Antibody variants against the PpiC domain of SurA

The starting design is an antibody Fv that sits on its target mainly through CDR-L1 and CDR-H3. That target is the PpiC domain of the chaperone SurA from Buchnera aphidicola subsp. Acyrthosiphon pisum. All structures and outcomes here are computed predictions, and none is a laboratory measurement.

Target: VTEFYMQHCLIKPSVILTNTEAKKKIFNIYENIKKGIYTFDDAVKNLSDDYYSSNKKGDLGWISKESLGFDLNKKFLILDKNEISEPVKSNWGWHIFKILD

Starting design: VH: EVQLVESGGGLVQPGGSLRLSCAASGFTISEFAMNWVRQAPGKGLEWVGEIANEDDGGTTHYAESVKGRFTISRDDSKNSLYLQMNSLKTEDTAVYYCARDLGGGPYYPGGSDLTNPWGQGTTVTVSS VL: DIVMTQTPLSLSVTPGQPASISCKSSQSVSFLPRMDLLNWVLQKPGQSPQRLIYEASKRDSGVPDRFSGSGSGTDFTLKISRVEAEDVGVYYCMQNLQGSTFGQGTKLEIK

Here is the predicted structure of the unmutated complex.
């Protein structure tokens, strides 16, 4: 069974932030990290809506392939260590993932 | 008031075709994924498929039981969802419901939310 | 394919008494920590289905607090603390991690 040690930055749609606005925001965060304007860790600390993990570098712990489903597991297998994903939408909201192991 | 109304059901012979519609009122469907769910007489609920909003590519996903025979489409300018059913089988006899996904799908992983309210349903009967 | 198995398939309850319905999935329906993609749907006699619970334990708008969901991973429970006459119908669990699949349904009747 393949597992990933993962972190994430989450932008969660809400009564004040529509899905379209959340999508826009997470893509802007992605581009800013890619350009070096701030780091993934900075984005998590200052911008992530997952308050349980925002002070823990976005830690999700070890995540099994069953939890991710086929499509995400396949996408994560091709990421290098410490590489961030493109934005991904889940039932939780919009994510940028980082694979550590 | 948010409302979904299905129409287009009826009696059709096996091998035939039928097109269902789902008209939305009280909201615009353009930001949402839309779903079809069915229920055979005396049986449980079965998800049929979904179509994503256009901003997320308008992609469709189907249950294995209908793949290749059913096609979901949407016309956001008419605020309507459609289900084209071809090569109908007696097993397709059911009440067909539509429902929206407030999260806008498609998700990774690829399941759908089926947000309230659902439509009232339209009955399809496939028999000789 | 993720198979959802409900028990019991039929339940008769005296008004005012609690009810409990179990749903077991053939594999985990958790997406990441803290996100269980398990739903409970009620279909009252002659009516369209309505979702009661999403994310295992979150009630939809307008759902009375006598309904509660619990569980994680593969084992989930819907509880009704005090059954009322309006609660009769068929209860389905549904996972939405991988496709969307429903349990067989549990028919709740008043005794």

Numbering runs sequentially along each chain. Antibody residues are marked heavy or light, and unmarked residues belong to the target.

CDR-L1 covers a largely hydrophobic surface that includes Ile63, Leu68, Leu72, Trp92 and Phe97. CDR-H3 lies along the strand around Lys89, while CDR-H2 reaches Lys23. Each trial alters the current lead, the best design up to that point.

1. What happens with heavy P106D + light F31L? Heavy Pro106 in CDR-H3 grazes Lys89, while light Phe31 in CDR-L1 rests against Leu68, Leu72 and Ser90. Prediction: the variant is about level by the score, and the start remains the current lead. The smaller leucine makes only glancing contacts, and the antibody shifts, losing bonds to Lys23 but meeting Ser14, Thr18 and Thr20. Gains and losses may cancel.

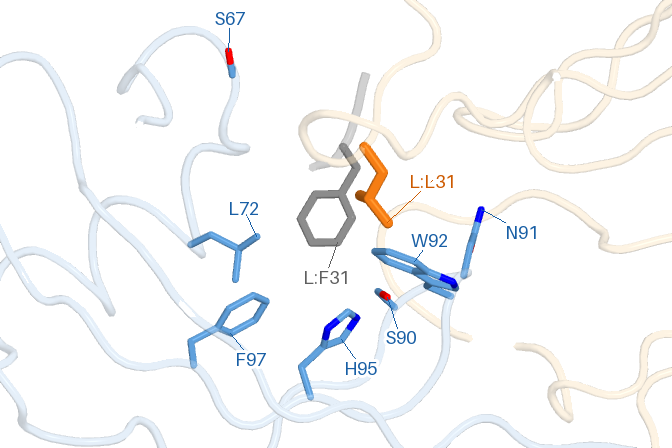
Light F31L near Leu72, Ser90 and Trp92, with the old side chain gray, the new one orange and target residues blue. Throughout, dashed lines are the polar contacts of just the one model drawn; the text follows the consensus of the predictions, so the two can differ.

2. How does light S30Q + light P33V fare? In CDR-L1, the backbone of light Ser30 hydrogen-bonds to Ser67, and light Pro33 lies against Leu60 and Ile63. Prediction: the modelled interaction gets weaker. Glutamine only brushes Ser67, and valine keeps Ile63 but loses Leu60. A looser fit of the loop may be responsible, through either replacement.

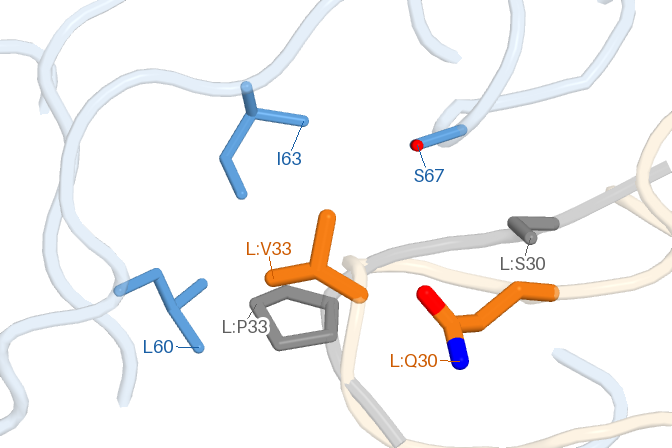
Light S30Q + light P33V beside Leu60, Ile63 and Ser67.

3. What does heavy P109D do alone? This CDR-H3 proline only skims Ser67 and Leu68. Prediction: it probably comes out behind, and it is not kept. The aspartate finds no stable partner, and the pose moves, bringing heavy Glu31 to Thr18 and Thr20 while breaking the CDR-H2 bonds to Lys23. Removing proline's rigid ring may let the loop rearrange.

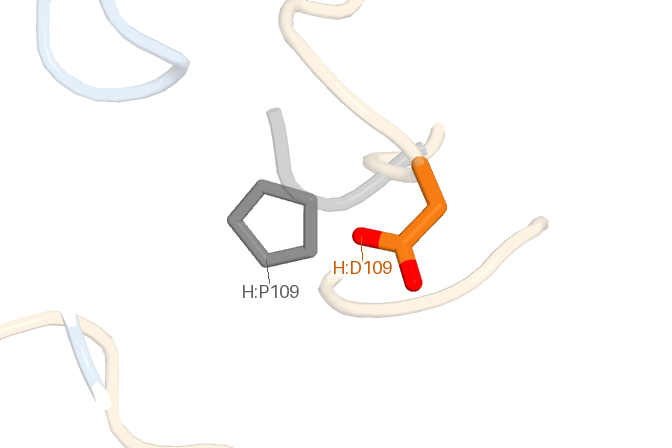
Heavy P109D, with the old binder laid onto the new pose and no target residue near enough to draw.

4. And what of heavy E31D + heavy P109D? Heavy Glu31 in CDR-H1 just reaches Thr20, and the proline again starts beside Ser67 and Leu68. Prediction: the pair is inferior by the score. Heavy Asp109 lands near Asp71, and heavy Tyr108 loses its backbone bond with Lys89. Repulsion between the two acids plausibly contributes in this pose.

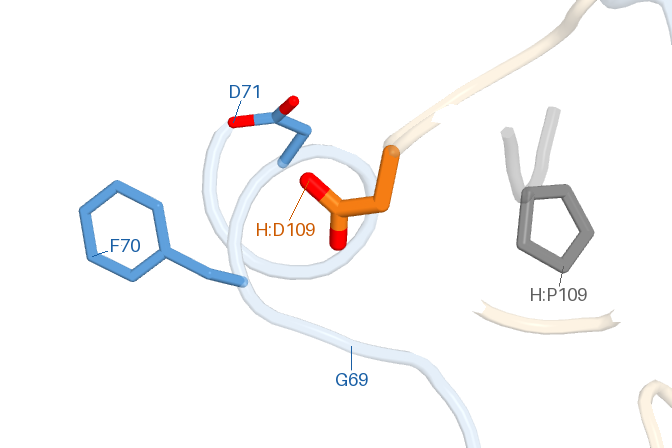
Heavy P109D near Gly69, Phe70 and Asp71, with the old binder laid onto the new pose.

5. Where does heavy D56T + heavy P109D take us? Heavy Asp56 in CDR-H2 forms a salt bridge with Lys23, whereas the proline has only its faint contacts with Ser67 and Leu68. Prediction: the pair comes out ahead and becomes the current lead. The antibody resettles, with the threonine close to Asp71 and Lys89 and the new aspartate by Asn19. Heavy Asp55 takes over the salt bridge, heavy His61 meets Phe70, and light Leu32 bonds backbone to backbone with Ser67. Since heavy P109D alone probably hurts, heavy D56T appears to make the difference in this pairing, perhaps by favoring the new pose.

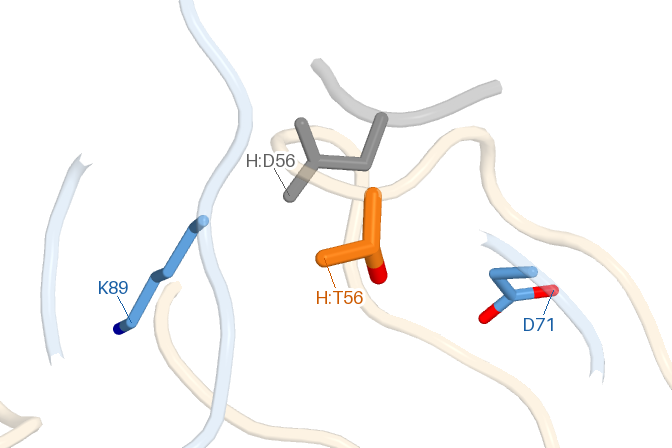
Heavy D56T near Asp71 and Lys89, with the old binder laid onto the new pose.

6. What should we expect from light P33E + light Q98N? Light Pro33 now only grazes Ile63 and Ser67. Light Gln98 in CDR-L3 bonds to the Glu66 backbone and leans on Phe70. Prediction: the modelled interaction gets stronger, and both replacements are carried forward. Glutamate lies against Ile63 and hydrogen-bonds to the backbone and side chain of Ser64, while asparagine scarcely reaches Gly69 and Phe70. The glutamate's bonds offer a plausible explanation, although neither replacement is tested alone.

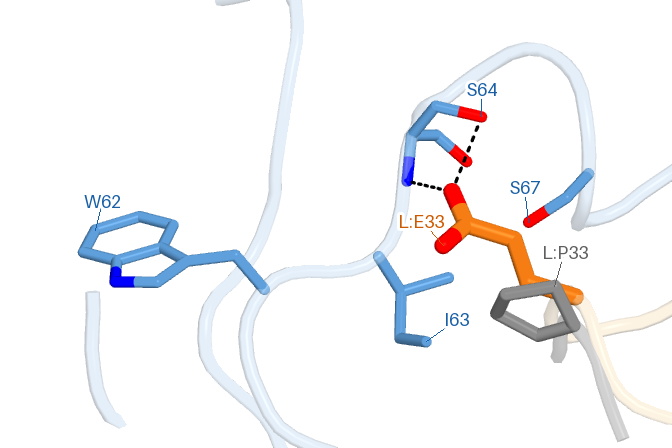
Light P33E beside Trp62, Ile63, Ser64 and Ser67.

7. Which way does light E33N + light N96T go? Light Glu33 holds Ile63 and Ser64, and light Asn96 in CDR-L3 brushes Asn91. Prediction: the variant comes out behind the current lead. Threonine remains marginal at Asn91, and the new asparagine bonds to Ser67 instead of Ser64. A shorter, neutral side chain may be unable to stand in for glutamate.

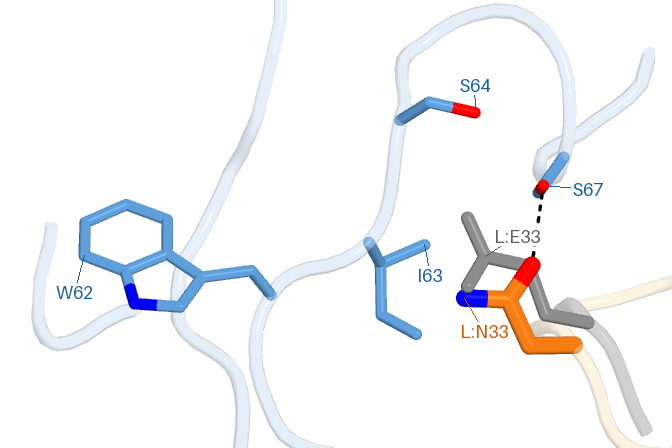
Light E33N near Ile63, Ser64 and Ser67.

8. What follows from heavy E31Y + heavy D55R? Heavy Glu31 skims Thr20, while heavy Asp55 sits against Lys23 and Trp94 and pairs with the lysine's charge. Prediction: the variant is far inferior by the score. No reliable pose emerges, so new contacts cannot be described. Arginine facing lysine would turn attraction into repulsion, though the bulky tyrosine could also contribute.

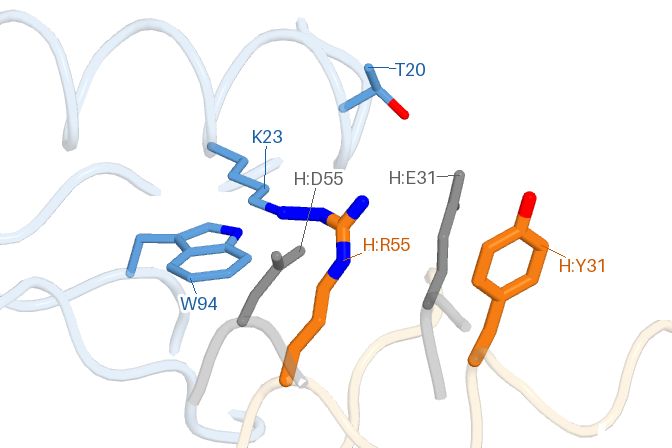
Heavy E31Y + heavy D55R with Thr20, Lys23 and Trp94.

9. How about heavy Y107N? In the current lead, this CDR-H3 tyrosine makes only slight contact with Asn19. Prediction: the modelled interaction gets stronger, making this the current lead. Asparagine nestles against Asn19 and their backbones hydrogen-bond, while heavy Tyr108 gains contact with Thr18. The smaller side chain probably lets the loop approach this polar stretch more closely.

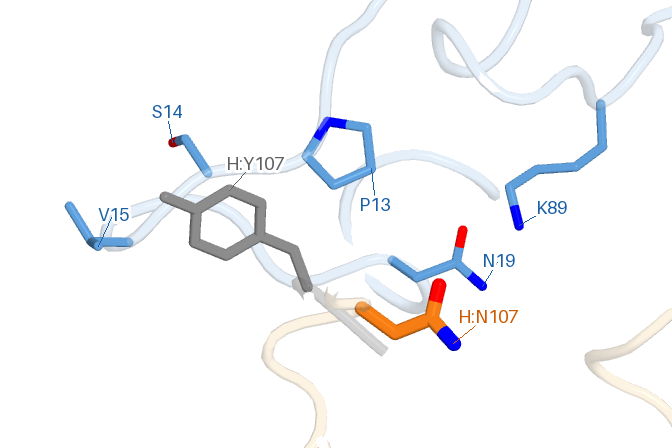
Heavy Y107N near Pro13, Ser14, Val15 and Asn19.

10. What comes of heavy N107Y + light F31L? Heavy Asn107 holds Asn19, and light Phe31 still contacts Leu68, Leu72 and Ser90. Prediction: the pair comes out behind. The restored tyrosine lies on Pro13 without the Asn19 bond, and leucine only skims the hydrophobic patch. Undoing trial 9 could explain the loss, so leucine's share is uncertain.

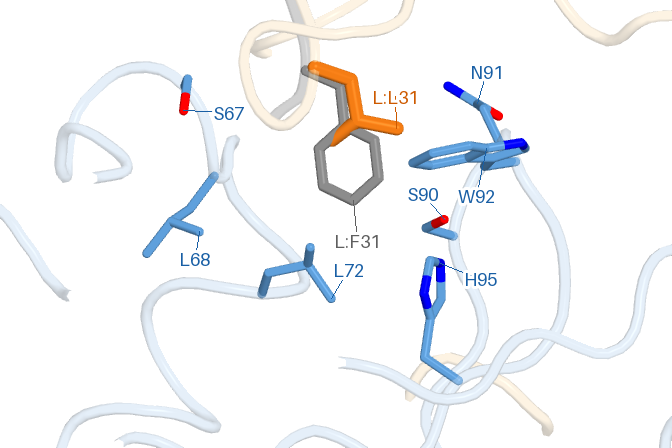
Light F31L among Leu68, Leu72, Ser90 and Trp92.

11. How does the target receive heavy T56L + light L32I? Heavy Thr56 grazes Lys75 and Lys89. Light Leu32 in CDR-L1 rests on Trp92 and Phe97 and shares a backbone bond with Ser67. Prediction: the modelled interaction weakens. Isoleucine keeps those contacts and adds Leu60 and Ile63, and the new leucine meets Asp71, Leu72 and Val88. However, heavy Asp55 loses its salt bridge to Lys23, which may outweigh the extra packing.

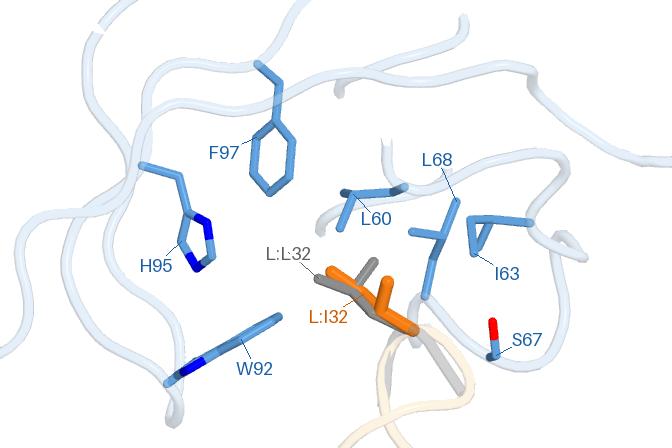
Light L32I among Leu60, Ile63, Trp92 and Phe97.

12. What does an added methyl group do in light S30T? The serine now hardly reaches Ser67. Prediction: the variant is inferior by the score. Threonine touches Ser67 just as faintly, so the local contacts do not explain the result. Elsewhere, heavy Asn107 lets go of Asn19 and light Glu33 loses the Ser64 backbone, suggesting an indirect effect.

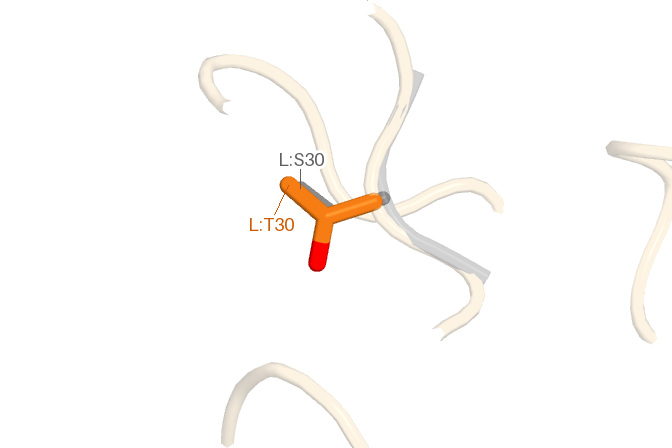
Light S30T, with no target residue close enough to draw.

13. Where does heavy N107Y + light E33N land? The outgoing asparagine bonds to Asn19, and the glutamate to Ser64. Prediction: it comes out behind the current lead. Tyrosine contacts Asn19 without the backbone bond, and light Asn33 again turns to Ser67. Giving up hydrogen bonds at both sites is the likely cost.

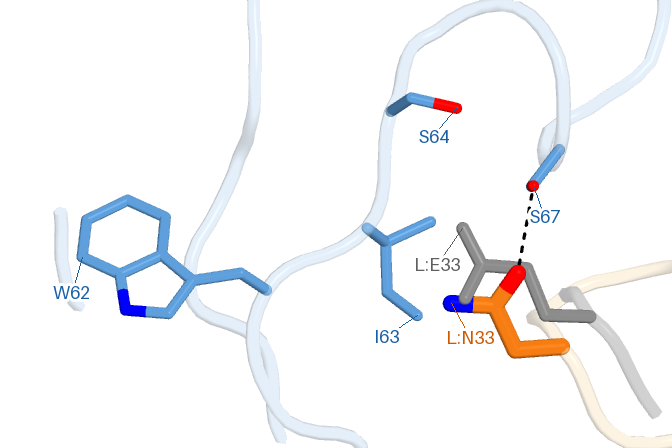
Light E33N beside Trp62, Ile63, Ser64 and Ser67.

14. What about light Q27R + light E33S? Light Gln27 in CDR-L1 brushes Glu66, and light Glu33 engages Ile63 and Ser64. Prediction: the expected effect is negative. Arginine lies along Glu66 and bonds to its backbone, but serine merely grazes Ser67. Like asparagine, it seems too short to reach Ser64, and the arginine's contacts apparently do not compensate.

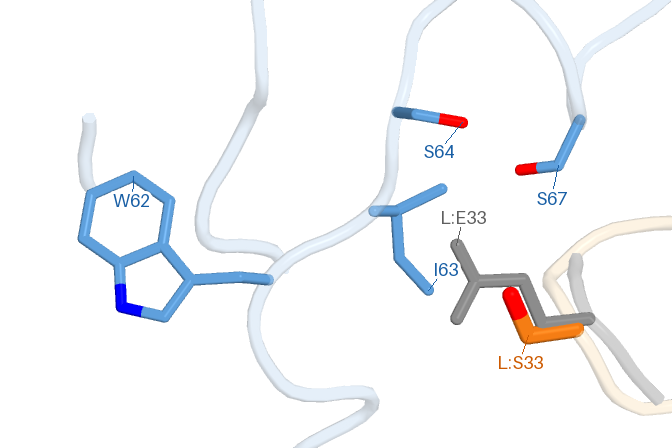
Light E33S near Ile63, Ser64 and Ser67.

15. How does heavy E31D + light F31L compare? Heavy Glu31 now hydrogen-bonds to Asn19, and light Phe31 sits against Leu68, Leu72 and Ser90. Prediction: the modelled interaction gets weaker. Aspartate has no lasting contact, and leucine fits loosely. Both may lack the necessary reach, though light F31L was tolerated in trial 1 with a different partner and pose.

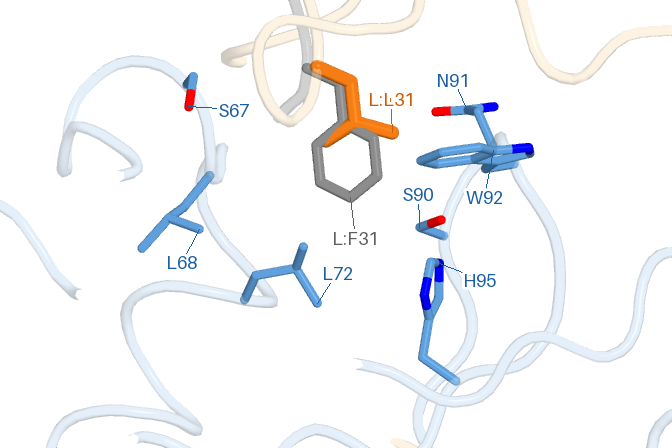
Light F31L with Leu68, Leu72, Ser90 and Asn91.

16. What does a larger ring do in heavy Y108W? This CDR-H3 tyrosine now covers Pro13, Ser14, Val15 and Thr18. Prediction: by the score, tryptophan is inferior. It keeps Pro13 through Val15 and bonds to the Pro13 backbone, but gives up Thr18, and heavy Asn107 loses Asn19. The extra bulk may displace that neighbor.

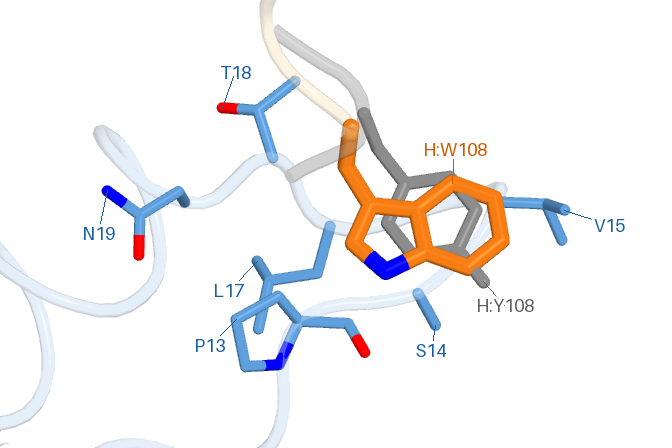
Heavy Y108W beside Pro13, Ser14, Val15, Thr18 and Asn19.

17. What is the effect of light R34Y? This CDR-L1 arginine bonds to the Leu60 backbone and lies against Trp92. Prediction: the modelled interaction gets much weaker. Tyrosine bonds to Asp50 and contacts Tyr52, Leu60 and Trp92, but the Leu60 backbone bond disappears, as do CDR-H3 bonds to Asn19 and Asn91. Accommodating a rigid ring in place of flexible arginine may disturb the wider interface.

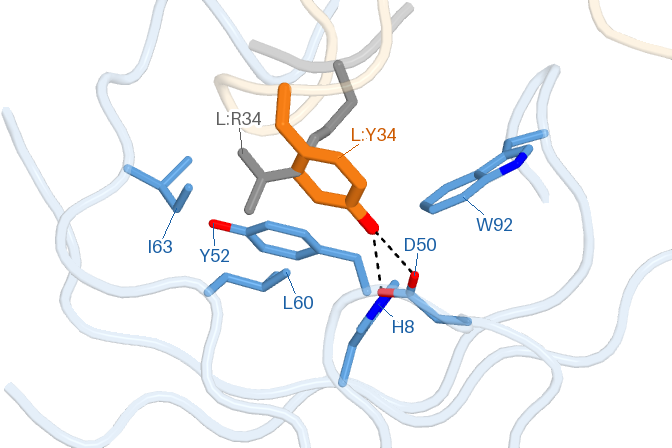
Light R34Y among Asp50, Tyr52, Leu60 and Trp92.

The best design overall comes from trial 9 and finishes far ahead of the start in the prediction, with a confidently modelled interface. It carries heavy D56T + heavy Y107N + heavy P109D + light P33E + light Q98N.

Final design: VH: EVQLVESGGGLVQPGGSLRLSCAASGFTISEFAMNWVRQAPGKGLEWVGEIANEDTGGTTHYAESVKGRFTISRDDSKNSLYLQMNSLKTEDTAVYYCARDLGGGPNYDGGSDLTNPWGQGTTVTVSS VL: DIVMTQTPLSLSVTPGQPASISCKSSQSVSFLERMDLLNWVLQKPGQSPQRLIYEASKRDSGVPDRFSGSGSGTDFTLKISRVEAEDVGVYYCMQNLNGSTFGQGTKLEIK

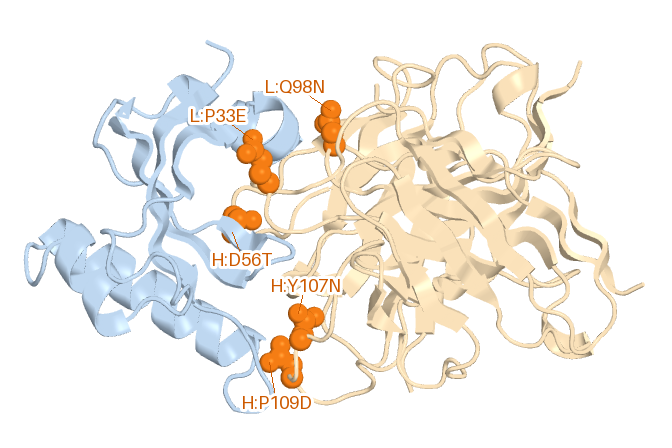
The whole final complex, with the target pale blue, the binder pale orange and the side chains that differ from the start as orange spheres.

So what does this target want from a binder? In CDR-L1, the predictions favor a hydrophobic center with long polar side chains beside it. Light Phe31 covers Leu68 and Leu72, and light Leu32 and light Met35 meet Trp92. Light Glu33 reaches Ser64, while light Arg34 bonds to the Leu60 backbone.

On the heavy chain, they favor an acid facing Lys23, supplied by heavy Asp55, and a CDR-H3 that fits closely along Pro13 to Thr20. That means compact, polar heavy Asn107, aromatic heavy Tyr108, and heavy Asp109 hydrogen-bonding along Thr18 to Thr20. This aspartate is favored together with heavy Thr56, but probably not alone.

The predictions argue against tyrosine at light 34 or heavy 107, tryptophan at heavy 108 and threonine at light 30. Paired trials also caution against a positive charge at heavy 55 and shorter side chains at light 33. Extra local packing tends to fare poorly in the model when it costs the bonds to Asn19 or Lys23.